The binding site on this bacterial Tox-HNH-HHH domain-containing protein poses a problem of mixed chemistry. Its largely helical surface sets acidic, basic and amide side chains around a small nonpolar patch, so a binder has to cover that patch while finding partners for the polar groups it buries.

Target sequence: MGNRFYDKEYKGRDIEFKSDNFSNGPRSKESLDRMNRQIDKDALGKEAGTANPHWHFEHDPTKADEMKPILDKLKENNIPWTWGKDAPSF

Starting nanobody (VHH): QVQLVESGGGLVQAGGSLRLSCAASGSIFSLNIMGWYRQAPGKQRELVAAIARTGLTAYADSVKGRFTLSRDNAKNTVYLQMNSLKPEDTAVYYCNVKGLDRYWGQGTQVTVSS

Predicted structure:
Amino acid sequence: MGNRFYDKEYKGRDIEFKSDNFSNGPRSKESLDRMNRQIDKDALGKEAGTANPHWHFEHDPTKADEMKPILDKLKENNIPWTWGKDAPSF
Amino acid sequence: QVQLVESGGGLVQAGGSLRLSCAASGSIFSLNIMGWYRQAPGKQRELVAAIARTGLTAYADSVKGRFTLSRDNAKNTVYLQMNSLKPEDTAVYYCNVKGLDRYWGQGTQVTVSS
Repeated sequence: MGNRFYDKEYKGRDIEFKSDNFSNGPRSKESLDRMNRQIDKDALGKEAGTANPHWHFEHDPTKADEMKPILDKLKENNIPWTWGKDAPSF
Repeated sequence: QVQLVESGGGLVQAGGSLRLSCAASGSIFSLNIMGWYRQAPGKQRELVAAIARTGLTAYADSVKGRFTLSRDNAKNTVYLQMNSLKPEDTAVYYCNVKGLDRYWGQGTQVTVSS
């Protein structure tokens, strides 16, 4: 389950935190559908100038094949992402 | 490359309606965001409306309630229904799509006479 924080605390970024552990098997269709919808909200916010989104994963999402379309969609919408056990540092 | 075909512009009296269309074709990556910007003479280009693949929309405050954006994903086409048009809606309207890169149409003139 991801959390969203207004970026006053994260240097002007709207950080989406994802705690998914990709080594525990593939993400459900429901989870991937939720991520897709959330990317759409972030992309529209960025287009409208009302959001500056960034996705941060606790675990490396490149280790999960089902995440490739999600990461591609983030890239296509110019939404940066990072991963790490600790909160991102900017 | 992505090619954009815009149509539906023209001259209309205040209070009238127009429907703009934009179809994207060619080499297409996933086109999540499609929509319309407009530019009046001497002004910066501004967002009118944008729509994600899922149908979620965003509108400029100046057009909310008057303009409706819809999308046909099978055809990669968006439609902008513009109702209750005002002279301040006069501008060149540009179709815009976003994949890995952002693509612009050549624009279509909308002129609203008082």

All structures here are computed, as is every verdict on whether binding goes up, goes down or holds; nothing was measured. Residues are numbered sequentially along each chain, not by an antibody scheme. Every swap is in the nanobody, and each step is compared with the working design, the best so far.

## Step 1: positions 32, 98 and 99

With Asn32Asp in CDR1 and Lys98Asn and Gly99Arg in CDR3, predicted affinity falls. Asn32 had hydrogen-bonded to the target's Asp40 and Asn77, and Lys98 to the backbone of its Glu76. The variant cannot be placed reliably, though an acid beside Asp40 is a plausible liability.

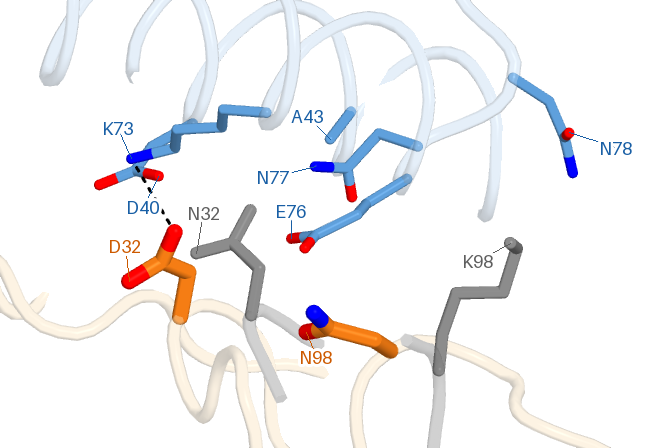
Asn32Asp and Lys98Asn near the target's Asp40, Glu76 and Asn77, with old side chains gray, new ones orange and target residues blue. Each close-up shows one of several predicted models, with close polar atoms joined by dashes; the text counts only contacts that most of the models share.

## Step 2: positions 51, 54 and 57

Ile51Asp, Thr54Arg and Thr57Ser, all in CDR2, weaken the modelled interaction. Thr54 had rested against the target's Asp40 and hydrogen-bonded to it, while the other two only grazed its Leu44. No dependable arrangement emerges, so the cause is open.

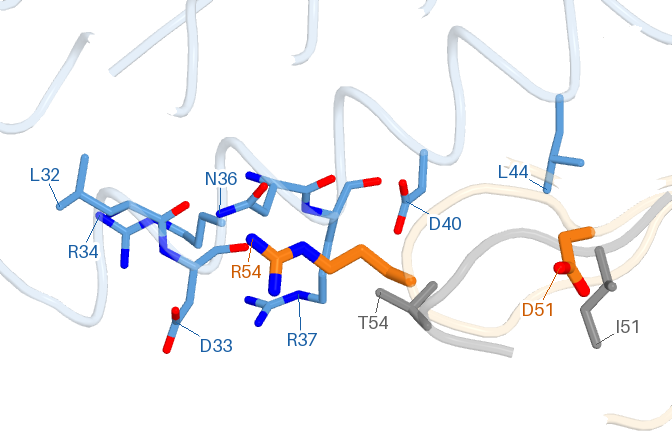
Thr54Arg and Ile51Asp laid onto the earlier pose, near the target's Arg37, Asp40 and Leu44.

## Step 3: positions 30 and 32

The CDR1 pair Ser30Asn and Asn32Pro comes out behind in the prediction. The binding mode is uncertain, but proline cannot supply the hydrogen bonds Asn32 made to the target's Asp40 and Asn77. Ser30 had little contact to lose.

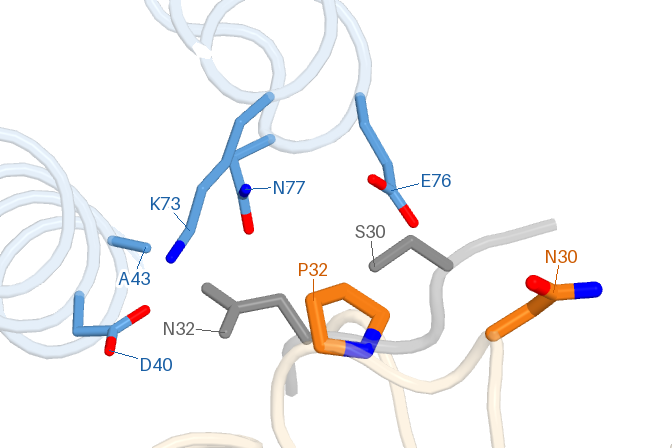
Asn32Pro and Ser30Asn near the target's Asp40, Glu76 and Asn77.

## Step 4: positions 52 and 56

Ala52Ser and Leu56Val in CDR2 reduce predicted binding. Ala52 had lain against the target's Asp40 and Leu44, and Leu56 against its Lys41 and Leu44. A hydroxyl and a shorter side chain may cover that leucine less well, although the model settles on no clear placement.

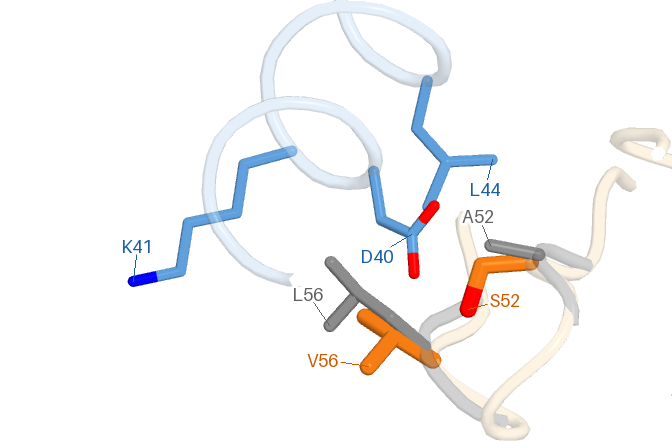
Leu56Val and Ala52Ser laid onto the earlier pose, beside the target's Asp40, Lys41 and Leu44.

## Step 5: positions 29 and 33

With Phe29Ser and Ile33Leu in CDR1, predicted affinity rises. Position 29 makes no lasting contact either way, and Leu33 covers the same target residues as isoleucine: Ala43, Leu44 and Glu47. The binder's Lys98 gains a hydrogen bond to the target's Asn78, while Ala52 slips off Leu44. Leucine may fit the patch better, but the contacts do not clearly explain the gain. Both swaps enter the working design.

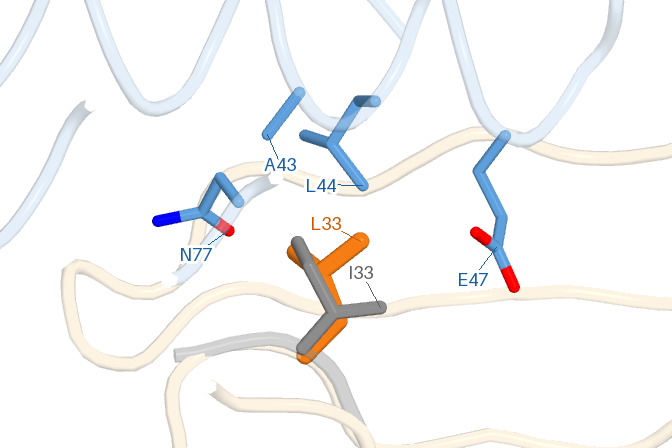
Ile33Leu against the target's Ala43, Leu44 and Glu47.

## Step 6: positions 32 and 58

Asn32Gln in CDR1 and Ala58Tyr in CDR2 make the modelled interaction much stronger. Where asparagine bonded to the target's Asp40 and Asn77, the longer glutamine lies along Glu76 and Asn77 and hydrogen-bonds to both. Position 58 trades contact with the target's Leu44 for Ala48, a small residue that a ring can cover. Extra reach at either position could be responsible, and both swaps are carried forward.

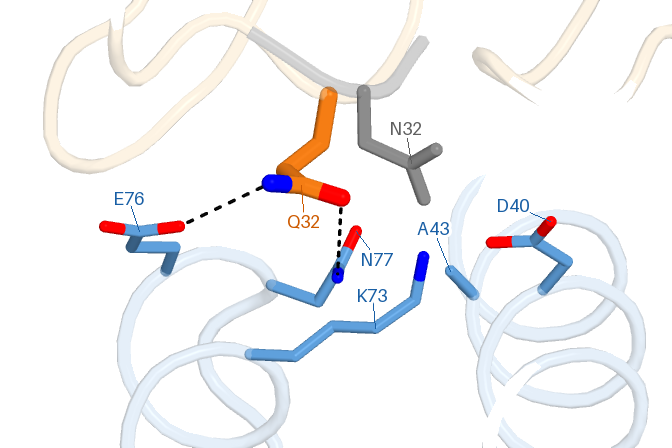
Asn32Gln among the target's Asp40, Glu76 and Asn77.

## Step 7: positions 30, 58 and 99

Ser30Ala, Tyr58Thr and Gly99Leu give what is expected to be a far weaker binder. Ala30 loosens serine's contact with the target's Glu76, Thr58 meets Leu44 instead of Ala48, and Leu99 adds no firm contact. The binder's Gln32 also loses its packing against Glu76 and its bond to Asn77, so both gains in contact from step 6 are eroded.

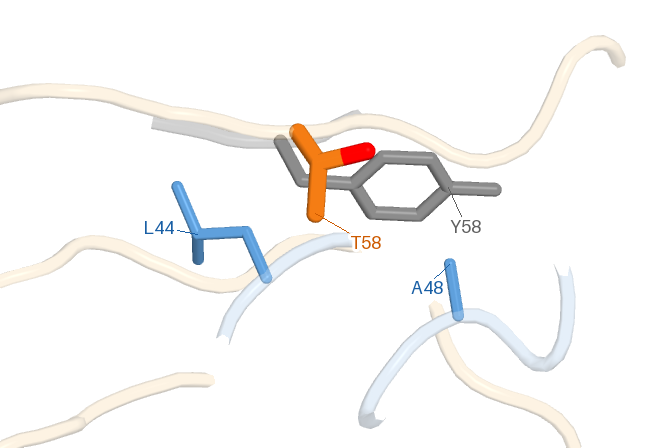
Tyr58Thr beside the target's Leu44 and Ala48.

## Step 8: positions 52, 99 and 100

After Ala52Arg, Gly99Gln and Leu100Arg, predicted affinity falls steeply. Ala52 had sat close against the target's Asp40, and Leu100 against its Lys75 and Glu76. With no trustworthy complex to inspect, crowding at position 52 is only a suspicion.

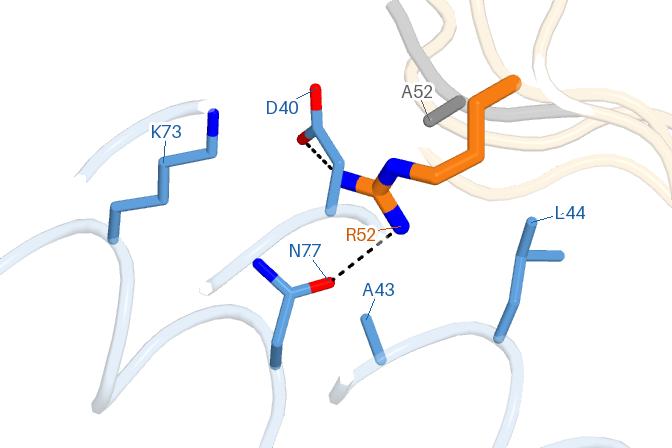
Ala52Arg near the target's Asp40, Ala43 and Leu44.

## Step 9: positions 33 and 52

Leu33Val with Ala52Leu comes out far behind in the prediction, and the placement is unresolved. Valine may fall short of the target's Ala43, Leu44 and Glu47, while leucine may overfill the space by Asp40. Staying hydrophobic does not appear to be enough.

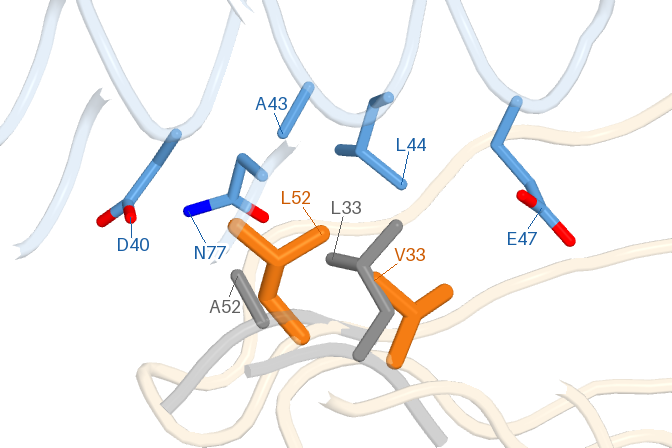
Leu33Val and Ala52Leu near the target's Asp40, Ala43, Leu44 and Glu47.

## Step 10: positions 33 and 99

Leu33Ile and Gly99Asn reduce predicted binding. Both positions keep their target neighbors, while the binder's Ala52 regains Leu44 and its Leu100 adds a backbone hydrogen bond with Glu76. The contacts therefore do not explain the loss. Together with step 5, it hints at a preference for leucine at 33, without isolating it.

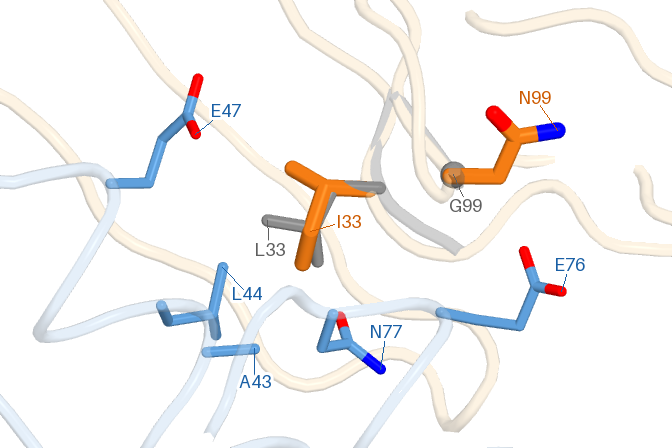
Leu33Ile and Gly99Asn with the target's Leu44, Glu47 and Glu76.

## Step 11: positions 33 and 54

The modelled interaction gets much weaker with Leu33His and Thr54Asn. A polar ring replaces the leucine over the target's Ala43 and Leu44, and an amide replaces the hydroxyl bonded to its Asp40. Either could be a poor fit, but the structure is too uncertain to tell.

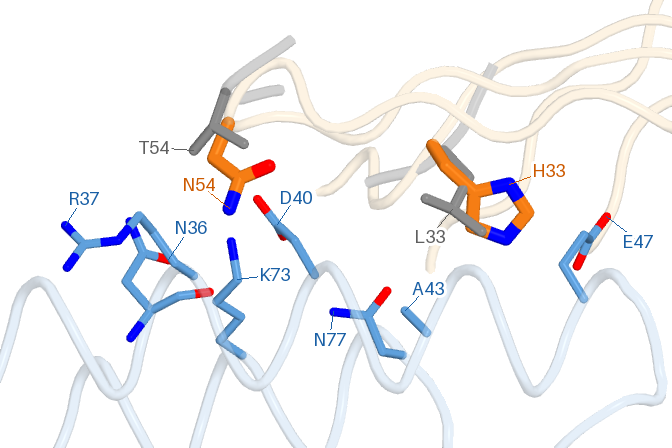
Leu33His and Thr54Asn laid onto the earlier pose, near the target's Asp40, Ala43 and Glu47.

## Step 12: positions 99 and 102

With Gly99Asn and Arg102Glu in CDR3, predicted binding drops sharply. Arg102 had formed a salt bridge with the target's Glu47, and glutamate puts a like charge there instead. The binder's Lys98 takes over the bridge but gives up the target's Asn78, and Gln32 loses its bond to Asn77. Gly99Asn also appeared in the milder loss of step 10, which points toward the charge reversal as the larger problem.

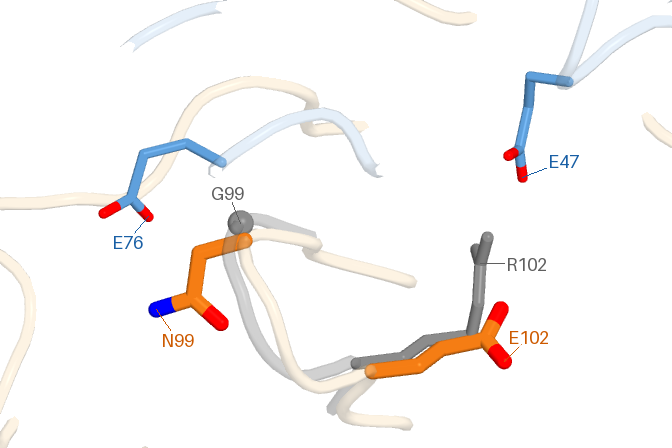
Arg102Glu and Gly99Asn with the target's Glu47 and Glu76.

## Step 13: positions 52 and 102

Ala52Arg plus Arg102Asn is expected to be a much weaker binder. Neutral asparagine cannot form the salt bridge to the target's Glu47, and arginine again brings bulk beside its Asp40. The model offers no reliable geometry to separate these effects.

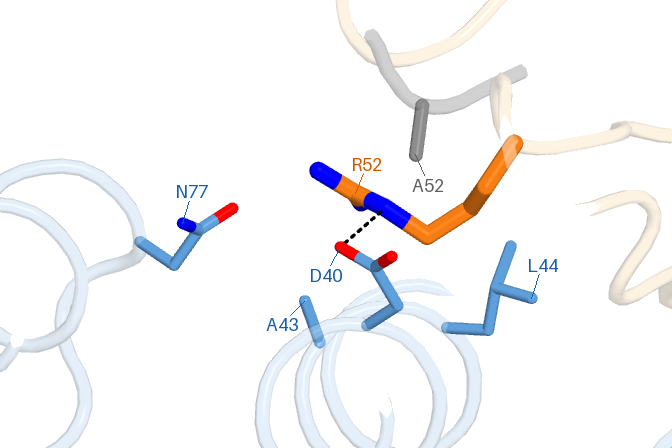
Ala52Arg beside the target's Asp40, Leu44 and Asn77.

## Step 14: positions 30, 53 and 100

Ser30Asn, Arg53Pro and Leu100Tyr improve predicted binding. Asn30 keeps contact with the target's Glu76, and Pro53 brushes Asp40 and Lys73, where arginine had no stable partner. Tyr100 lies against the target's Lys75, as leucine did, and its backbone now hydrogen-bonds to both the backbone and side chain of Glu76.

Elsewhere, the binder's Gln32 shifts a hydrogen bond from Glu76 to Lys73, Ala52 regains Leu44, and the Thr54 backbone bonds to Asp40. Proline may steady CDR2, and an aromatic ring suits a lysine's aliphatic stem, but the credit cannot be divided. All three join the working design.

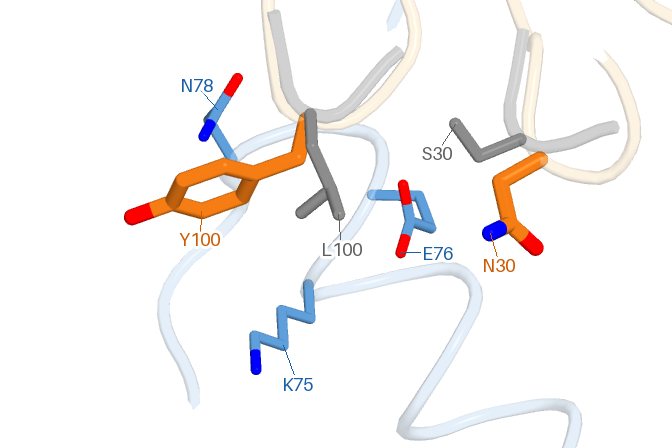
Leu100Tyr and Ser30Asn near the target's Lys75, Glu76 and Asn78.

## Step 15: positions 28 and 55

Ile28Val in CDR1 and Gly55Gln in CDR2 leave predicted binding essentially unchanged. Neither position engages the target before or after, and neither swap is kept.

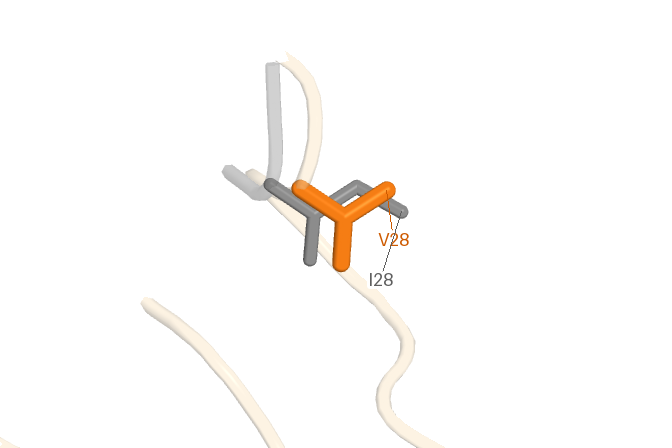
Ile28Val, with no target residue close enough to draw.

## Step 16: positions 30, 52 and 100

Predicted affinity falls with Asn30Gly, Ala52Gly and Tyr100Ile. Gly30 loses the target's Glu76, and Gly52 leaves Leu44 and only skims Asp40. Ile100 touches Lys75 and Glu76 but keeps only the backbone-to-backbone bond. The binder's Leu31 gains contact with the target's Asp72, Lys73 and Glu76, which apparently does not make up for these losses and for Gln32 releasing Lys73 and Asn77.

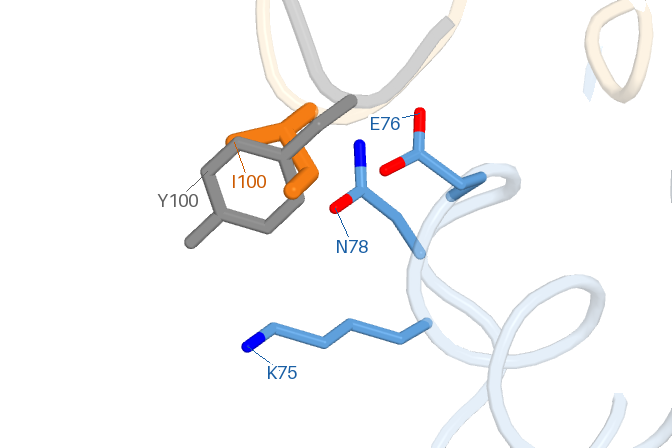
Tyr100Ile beside the target's Lys75, Glu76 and Asn78.

## Step 17: positions 32, 57 and 99

Gln32His, Thr57Val and Gly99Arg come out far behind in the prediction. Histidine still touches the target's Asn77, but loses glutamine's hydrogen bonds to Lys73 and Asn77 and its contact with Glu76. Positions 57 and 99 stay marginal, while the binder's Tyr100 loses its bond to the Glu76 backbone. A rigid ring may be unable to reproduce the flexible amide's geometry.

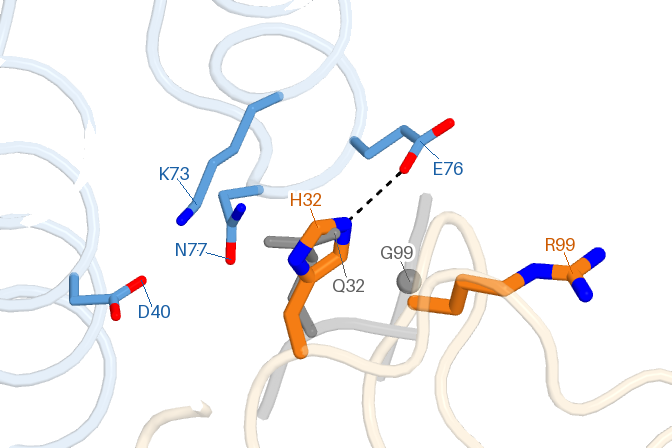
Gln32His and Gly99Arg near the target's Lys73, Glu76 and Asn77.

## Step 18: positions 54, 58 and 102

Thr54Tyr, Tyr58Asp and Arg102Phe greatly weaken the modelled interaction. They replace the hydroxyl bonded to the target's Asp40, the ring over Ala48 and the positive charge paired with Glu47. No credible placement results, so the blame cannot be assigned.

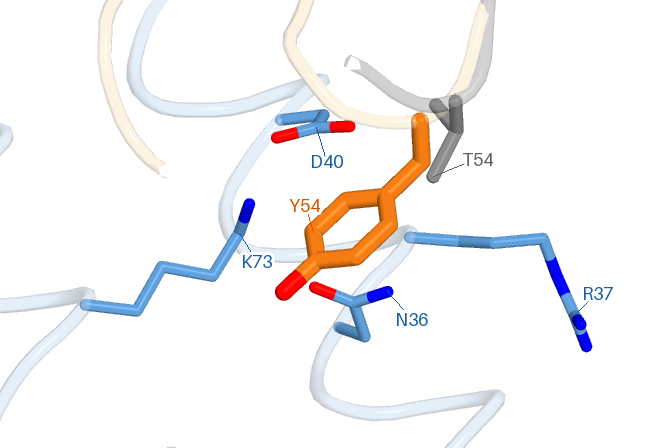
Thr54Tyr laid onto the earlier pose, near the target's Asn36, Arg37 and Asp40.

## What the predictions favor

The best design overall is the one from step 14, carrying Phe29Ser, Ser30Asn, Asn32Gln, Ile33Leu, Arg53Pro, Ala58Tyr and Leu100Tyr. It is expected to bind far more strongly than the start, and its interface is modelled with confidence.

Final sequence: QVQLVESGGGLVQAGGSLRLSCAASGSISNLQLMGWYRQAPGKQRELVAAIAPTGLTYYADSVKGRFTLSRDNAKNTVYLQMNSLKPEDTAVYYCNVKGYDRYWGQGTQVTVSS

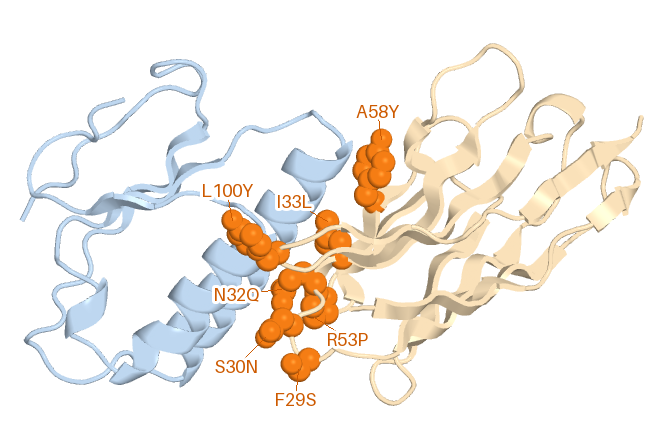
The whole final complex, with the target pale blue, the binder pale orange and side chains that differ from the start as orange spheres.

Because swaps came in groups, each single-position preference is an inference. Over the target's Ala43, Leu44 and Ala48, the predictions favor fitted nonpolar cover: leucine at binder positions 33 and 56, alanine at 52 and tyrosine at 58, supported by framework Leu47.

Around that patch, they favor matched polar partners. The target's Asp40 takes hydrogen bonds from the binder's Thr54, and its Glu47 pairs with Arg102 and framework Tyr37. The binder's Gln32 offers a long, flexible amide to the target's Lys73 and Asn77, and its Lys98 bonds to Asn78. The binder's Tyr100 covers Lys75 and holds Glu76 through its backbone, with Asn30 alongside.

The changes to avoid are those seen only in designs with reduced predicted binding: an acid or neutral residue at 102, anything larger or smaller than alanine at 52, a charged or ring-shaped side chain at 32, valine or histidine at 33, and replacing Thr54, Tyr58 or Gly99.